An arginine on one of the target's helices marks this site, with an aspartate close by and a second helical stretch supplying glutamates and aromatic side chains. The target is a conserved domain protein from Eubacteriales, and the binder is a nanobody. Every structure and outcome here is computed, and none is measured.

Target sequence: MYFSSEYADVQLWKGKSLLTWKKRATFDNYRAPATAALELIRQHGCDMVIDARNGFEDEKEDVEWGFAFLLPEMAKSGCRKVWFIMNEVNDIAEEMDMWTAEFLKYFEVGKVDDPEKIGD

Starting nanobody: EVQLVESGGGLVQPGGSLRLSCAASGFTLQFYWMSWVRQAPGKGLEWIGRISVDGSTDYNPSLKSLVTISRDNSKNTLYLQMNSLRAEDTATYYCARHGGLSGYLDYWGQGTTVTVSS

Co-folded model of the target and the binder:
Amino acid sequence: MYFSSEYADVQLWKGKSLLTWKKRATFDNYRAPATAALELIRQHGCDMVIDARNGFEDEKEDVEWGFAFLLPEMAKSGCRKVWFIMNEVNDIAEEMDMWTAEFLKYFEVGKVDDPEKIGD
Amino acid sequence: EVQLVESGGGLVQPGGSLRLSCAASGFTLQFYWMSWVRQAPGKGLEWIGRISVDGSTDYNPSLKSLVTISRDNSKNTLYLQMNSLRAEDTATYYCARHGGLSGYLDYWGQGTTVTVSS
């Protein structure tokens, strides 16, 4: 386990930076695990997995931070593909559509409902 | 509780230099864009500059040659270095946290007063 908090876990998993959301996070509680996931990408030059099965509506300021800083830094650090683990309800959420559209500017995007569907 | 505490103000002669500090508590400074802002007596607020999350800086063009913003993440502290000070630099200086992208400042310090006088 690279990073763990009440809100999220971050670990290297199948050679990827895995960010697992556990409950709604804002500001420091959001940005700290997201930054830890980026640090793993910087260290390994790897792809990312976001387990969003406990997905939540983000604070607008955290979305803006993610779009302006997190995603560009991931792309500069060698990330080429981002996987989302989600249930079908999350696929129609307006915010998930917005995040997907922004991720597609930088990355290939995969979506699965089971982590075992993500290969090495 | 989010707090920002400026210090290092005081009386300085024209041509002098001064470094202001902004101690942050209740949040991790390095995860936020941070700005310095000043207000001269009887004037409006004037934006001095910003440091972003990655450490890059952007300055008000009229002040760019006089100021440098830096931070020390281990001390959770933001700095403003000012050089070649002039009487018109007399003001109360504030540090402020950005809630999101530029233009929105959600927490401010109490300010520290700099007086430039011959």
């Amino acid at each position: 386990m690279y990073f763990s908090s009440e809100y999220a876990d971050v670990q290297l998993w199948k050679g990827k930076s895995l960010l697992t959301w556990k409950k709604r996070a804002t500001f420091d509680n959001y940005r700290a695990p997201a930054t830890a996931a980026l640090e793993l990408i910087r260290q390994h030059g790897c792809d990312m997995v976001i387990d969003a099965r406990n997905g939540f509506e983000d604070e607008k300021e955290d979305v803006e931070w993610g779009f302006a800083f997190l995603l560009p830094e991931m792309a500069k650090s060698g990330c080429r593909k981002v996987w989302f683990i989600m249930n079908e309800v999350n696929d129609i959420a307006e915010e998930m559509d917005m995040w997907t559209a922004e991720f597609l500017k930088y990355f290939e995007v995969g979506k699965v409902d089971d982590p075992e569907k993500i290969g090495d | 509780e989010v707090q920002l505490v400026e210090s290092g103000g005081g009386l300085v002669q024209p041509g002098g230099s001064l470094r202001l500090s902004c101690a942050a508590s209740g949040f991790t400074l390095q995860f936020y864009w941070m700005s310095w802002v000043r207000q001269a007596p009887g004037k409006g607020l004037e934006w001095i500059g910003r440091i972003s999350v990655d450490g890059s800086t952007d300055y008000n063009p009229s002040l760019k040659s006089l100021v440098t913003i830096s931070r020390d993440n281990s001390k959770n502290t933001l700095y403003l270095q000012m050089n070649s000070l002039r009487a018109e630099d007399t003001a109360t200086y504030y540090c402020a946290r950005h809630g999101g992208l530029s233009g929105y400042l959600d927490y401010w310090g109490q300010g520290t007063t700099v007086t430039v006088s011959s």

Numbering runs sequentially along each chain, without an antibody scheme. In the starting model, the binder's CDR1 residues Thr28, Phe31 and Tyr32 gather around target Asp28 and Arg31, while its Trp33, Val53 and Asp54 meet the patch formed by target Trp65, Ala68 and Phe69. From CDR3, the backbones of Gly99 and Leu101 hydrogen-bond to target Arg31 and Glu64, respectively. Each candidate is compared with the parent sequence, the best design up to that point.

V53L+Y104K gives a poorer predicted binder. Binder Val53 originally rests against target Phe69, while Tyr104 has no consistent partner. The candidate cannot be placed reliably on the target, so the effects of the longer leucine and the added positive charge remain unresolved.

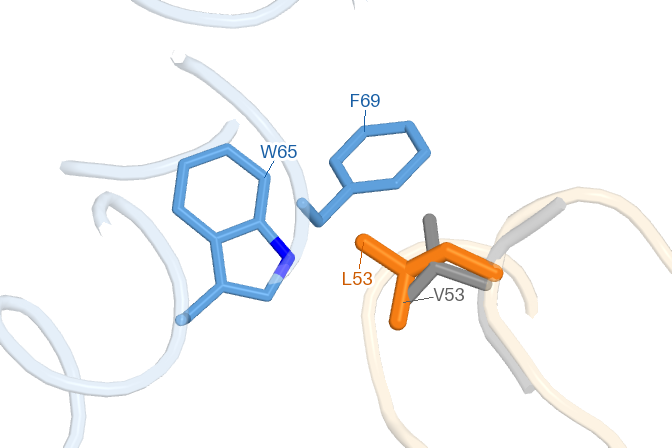
V53L overlaid on the parent pose near target Trp65 and Phe69, with the old side chain gray, the new one orange and target residues blue. Here and below, any dashes link polar atoms that lie close in one sampled model; the text follows the consensus of the predictions, so the two can differ.

With T28N, predicted affinity is lower. Binder Thr28 hydrogen-bonds to target Asp28 through both backbone and side chain. Asparagine can also donate hydrogen bonds, yet no dependable pose emerges, which suggests that threonine's short hydroxyl suits the geometry better.

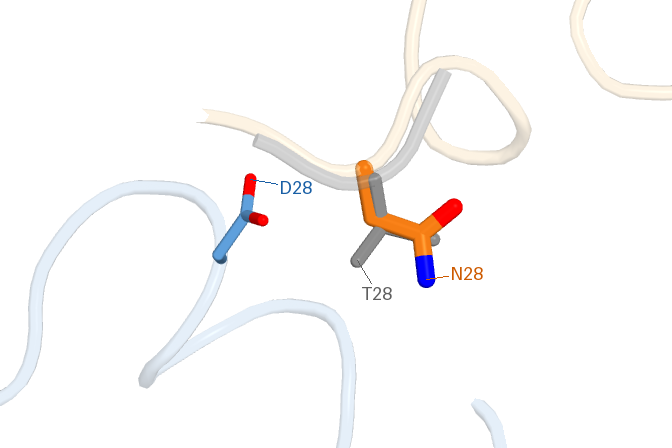
T28N beside target Asp28.

L101H is predicted to be damaging. Besides its backbone bond, binder Leu101 lies against target Glu64 and Ala68. A flat, polar histidine may cover the alanine's methyl group less well, although the candidate's placement is too uncertain to show this.

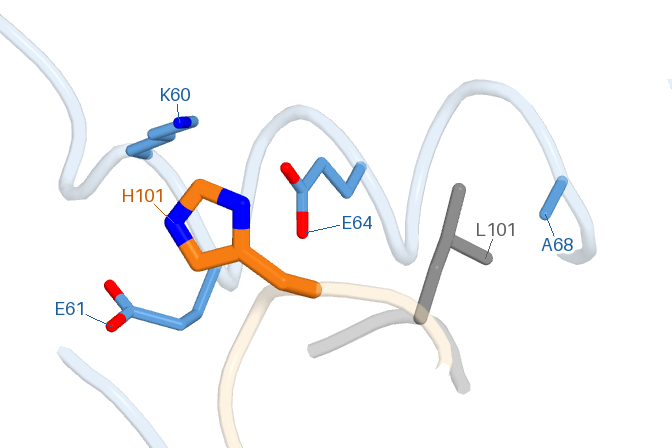
L101H superimposed on the parent pose, with target Lys60, Glu61, Glu64 and Ala68.

G100S is disfavored by the calculation. Binder Gly100 only grazes target Glu61 and Glu64, and the serine version has no clear binding mode. Such faint contacts explain little; the loop may need glycine's compactness or backbone freedom.

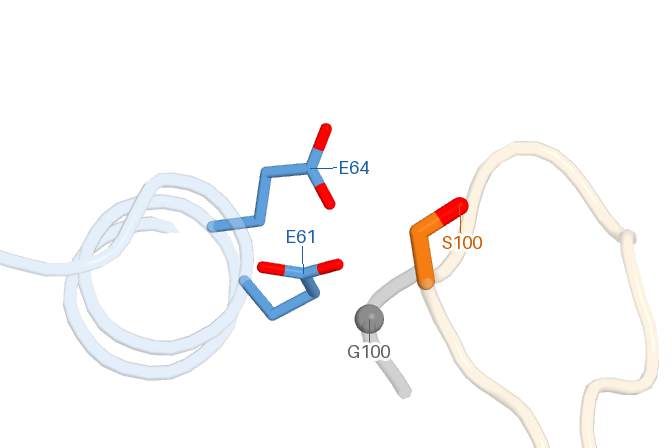
G100S near target Glu61 and Glu64.

For V53L+G99Y, predicted affinity drops. The parent's contacts, from Val53 to target Phe69 and from the Gly99 backbone to target Arg31, give way to an uncertain pose. Both mutations add bulk, but neither is tested alone.

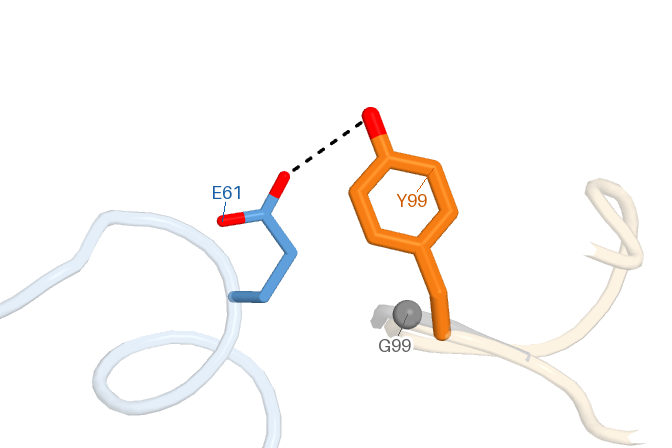
G99Y next to target Glu61.

F27R+T28H makes a poorer predicted binder. Binder Phe27 merely brushes target Asp28, whereas Thr28 hydrogen-bonds to it. An arginine near that carboxylate might seem attractive, but the candidate finds no settled position. Losing the threonine hydroxyl and disturbing the shape of CDR1 are both plausible causes.

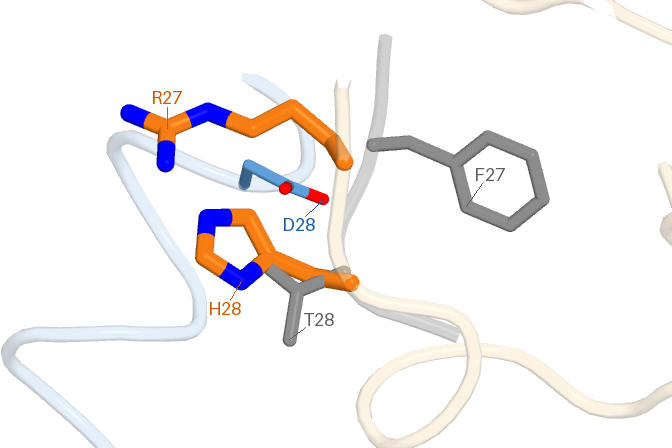
F27R+T28H laid onto the parent pose beside target Asp28.

The pair S52L+D106E is disfavored by the calculation. Neither binder residue touches the target consistently in the parent, and the candidate's pose is unreliable, so the contacts do not explain the result.

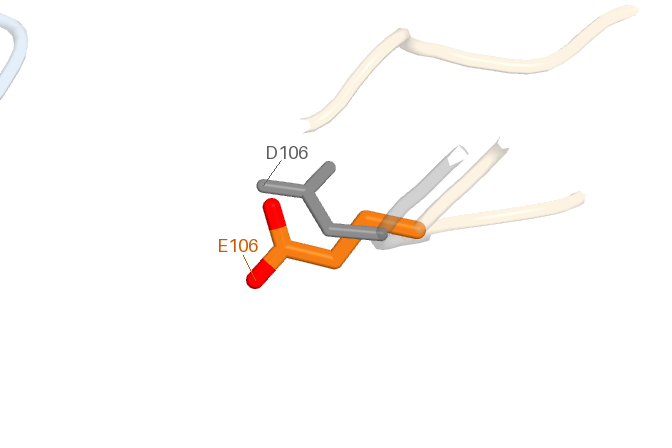
D106E, with no target residue near enough to be drawn.

Y32F lowers predicted affinity. Binder Tyr32 leans on target Arg31 and hydrogen-bonds to both the backbone and side chain of target Asp28. Phenylalanine keeps the ring but yields no trustworthy pose, pointing to the hydroxyl as an anchor.

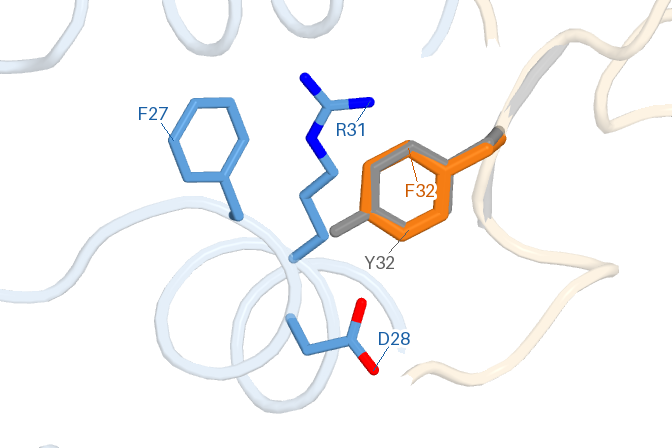
Y32F overlaid on the parent pose, with target Phe27, Asp28 and Arg31.

G99L+S102Y raises predicted affinity greatly and becomes the parent sequence. Binder Leu99 keeps the backbone bond to target Arg31 and adds packing against target Phe27 and Glu61 that glycine lacks. Binder Tyr102 just reaches target Glu64, where serine has no stable contact. The new packing suggests that leucine contributes more, but the mutations arrive together and share the credit.

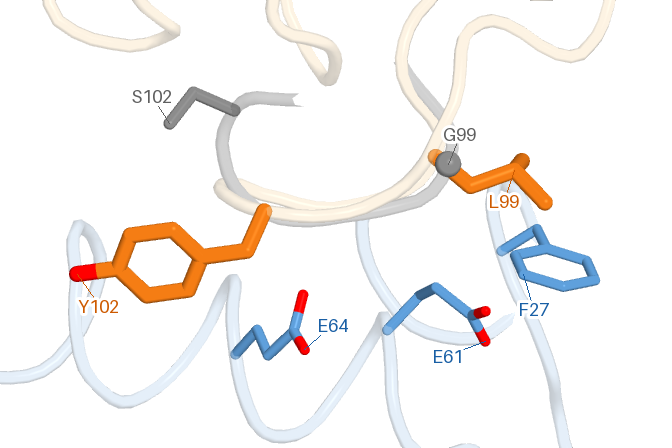
G99L+S102Y with target Phe27, Glu61 and Glu64.

F31Y+Y32F is predicted to be severely damaging. Binder Tyr31 reproduces the contacts of Phe31, lying against target Asp28, Arg31, Ala32 and Thr35 with backbone bonds to Arg31 and Trp65. Binder Phe32 still meets target Arg31 but loses the hydrogen bonds to Asp28. That loss agrees with the result for Y32F alone, though F31Y may add a cost of its own.

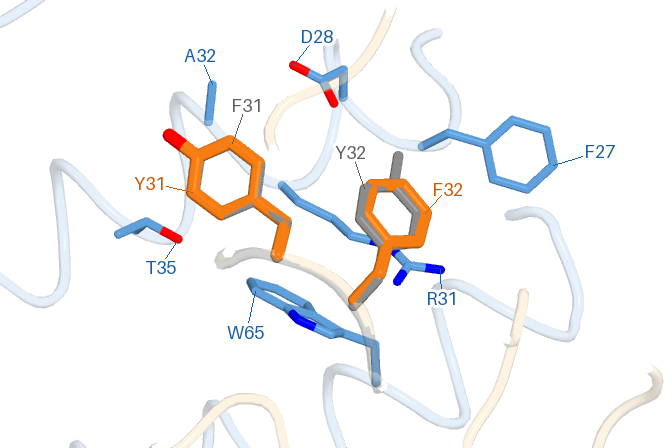
F31Y+Y32F among target Phe27, Asp28, Arg31, Ala32, Thr35 and Trp65.

L99K+L101F produces a much poorer predicted binder. In the parent, Leu99 contacts target Phe27 and Glu61, and Leu101 contacts target Ala68; the candidate has no credible placement. Lysine could in principle pair with the glutamate, but its charge may sit badly beside a nonpolar surface, or the new ring may be too bulky.

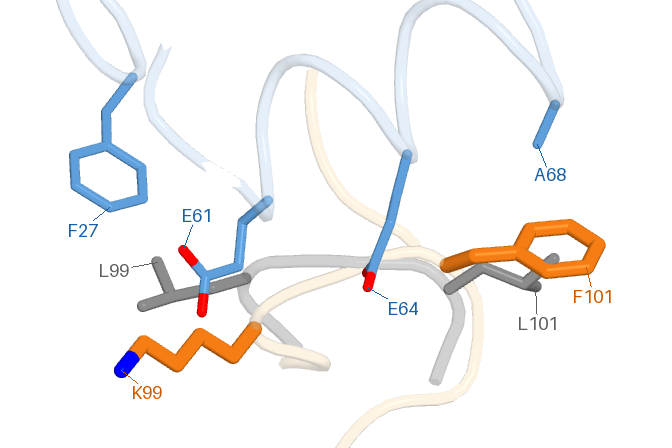
L99K+L101F with target Phe27, Glu61, Glu64 and Ala68.

D54G is predicted to be tolerated, with no clear change, and the parent sequence stays. Binder Asp54 rests on target Phe69 but lies near the like charge of Glu73. Glycine removes the charge along with most of the packing, and the two effects may cancel.

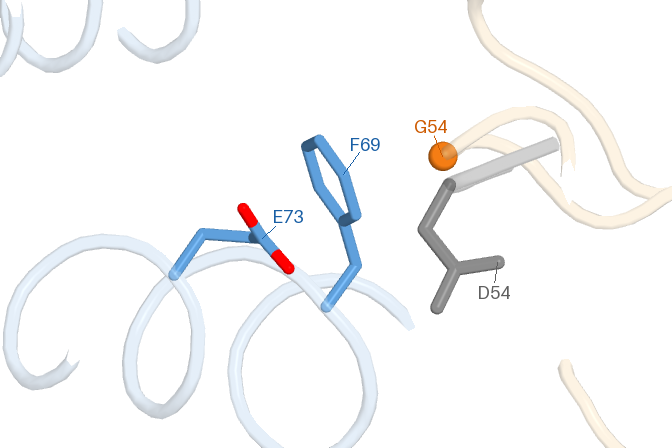
D54G near target Phe69 and Glu73.

With D54I+L99I, predicted affinity is lower. Binder Ile54 lies against target Phe69 and Glu73 without aspartate's repulsion, and Ile99 retains leucine's contacts with target Phe27, Glu61 and Arg31. These contacts do not account for the decline.

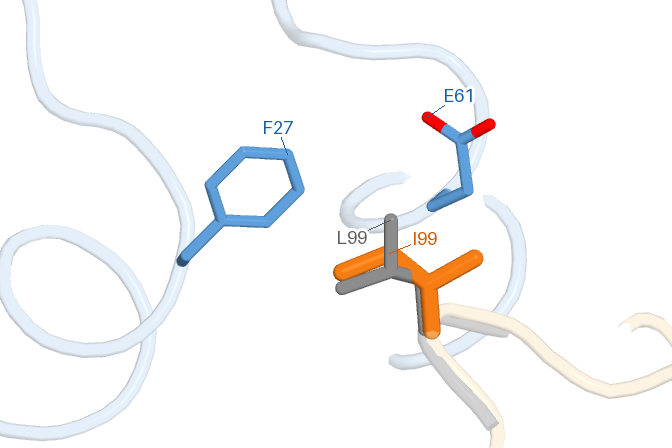
L99I beside target Phe27 and Glu61.

F31E is strongly disfavored by the calculation. Binder Phe31 spreads across the target helix from Asp28 to Thr35, whereas the glutamate version cannot be positioned with confidence. Any attraction to target Arg31 seems insufficient to offset losing the ring and bringing a negative charge near Asp28.

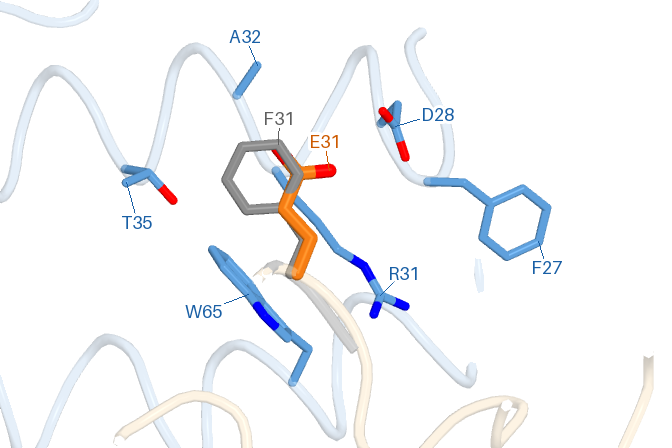
F31E superimposed on the parent pose, with target Phe27, Asp28, Arg31, Ala32, Thr35 and Trp65.

L99D sharply lowers predicted affinity. The leucine's packing against target Phe27 and Glu61 is replaced by an ill-defined pose. Aspartate probably suits neither neighbor, offering little nonpolar surface to the ring and repelling the glutamate.

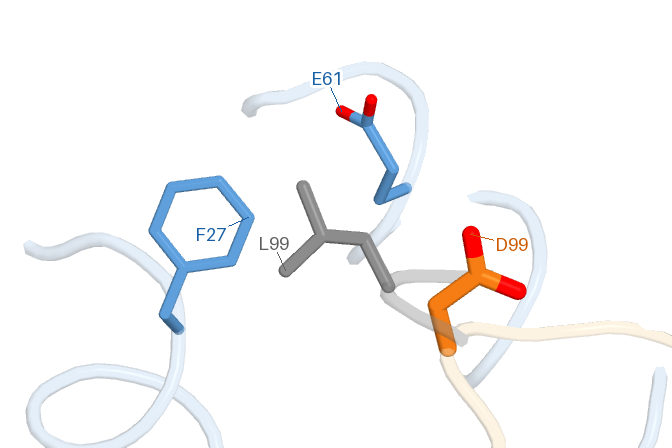
L99D near target Phe27 and Glu61.

L99P is predicted to be advantageous and is carried into the parent sequence. Binder Pro99 gives up the packing on target Phe27 but keeps the contact with Glu61 and the backbone bond to Arg31. Binder Tyr104 also gains a hydrogen bond to target Glu61. Because proline restricts the backbone, it may hold CDR3 in a shape that allows this bond.

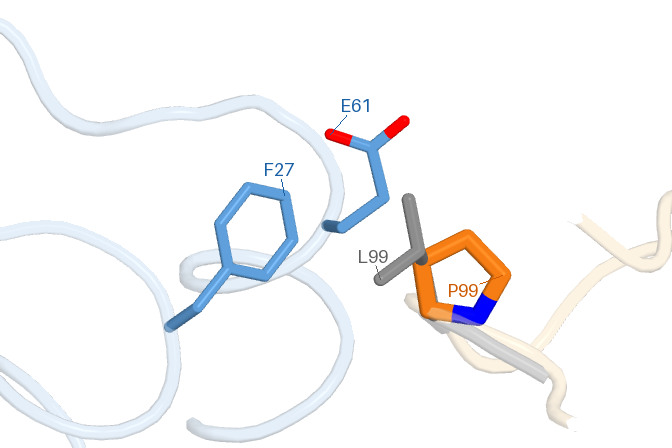
L99P with target Phe27 and Glu61.

Y32N gives a far poorer predicted binder. Binder Asn32 loses the tyrosine's hydrogen bonds to target Asp28 and hardly reaches Arg31. Taken with Y32F, this implies that the position needs both the ring and the hydroxyl at its tip.

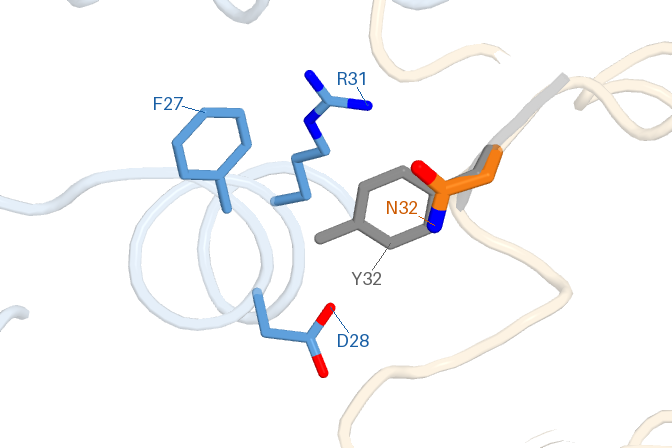
Y32N beside target Phe27, Asp28 and Arg31.

T28G+D54I is disfavored by the calculation. Binder Gly28 keeps the backbone bond to target Asp28 but lacks threonine's side-chain bond. Ile54 again replaces a like-charge encounter with packing on target Phe69 and Glu73, while binder Val53 loses contact with target Trp65. Either loss could matter, and the pair does not separate them.

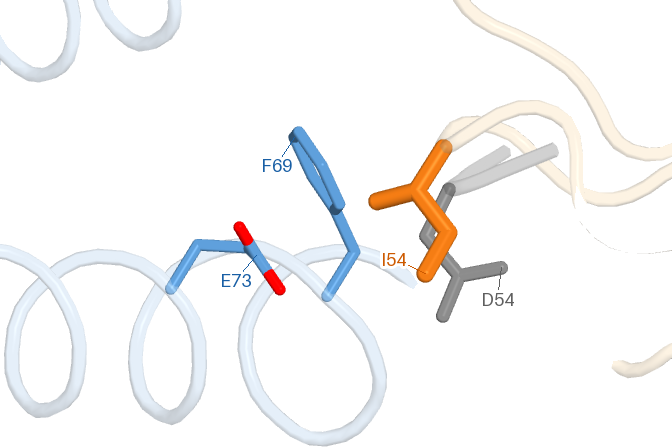
D54I near target Phe69 and Glu73.

The best design overall carries G99P+S102Y relative to the start. Its predicted affinity is much higher, and its modelled interface is moderately confident.

Final nanobody: EVQLVESGGGLVQPGGSLRLSCAASGFTLQFYWMSWVRQAPGKGLEWIGRISVDGSTDYNPSLKSLVTISRDNSKNTLYLQMNSLRAEDTATYYCARHPGLYGYLDYWGQGTTVTVSS

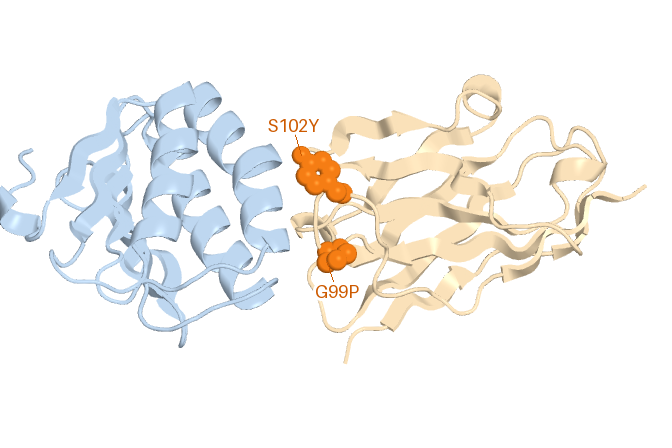
The whole final complex, with the target pale blue, the binder pale orange and side chains that differ from the start as orange spheres.

Against this target, the predictions favor a CDR1 that holds target Asp28 and Arg31 with the short hydroxyl of Thr28, the broad ring of Phe31, and both the ring and hydroxyl of Tyr32. In CDR3 they favor a compact nonpolar residue at position 99, with proline the best of those tried, followed in the chain by Gly100 and Leu101. This arrangement keeps backbone bonds to target Arg31 and Glu64 and lets binder Tyr104 reach target Glu61. Binder Tyr102 is retained, though its own contribution is unknown.

Binder Trp33 and Val53 cover target Trp65, Ala68 and Phe69, but neither is varied in isolation. Binder position 54 tolerates glycine, while isoleucine there appears only in disfavored pairs. The predictions argue most strongly against acidic side chains at binder positions 31 and 99 and against replacing Tyr32. They also discourage asparagine at 28, serine at 100 and histidine at 101.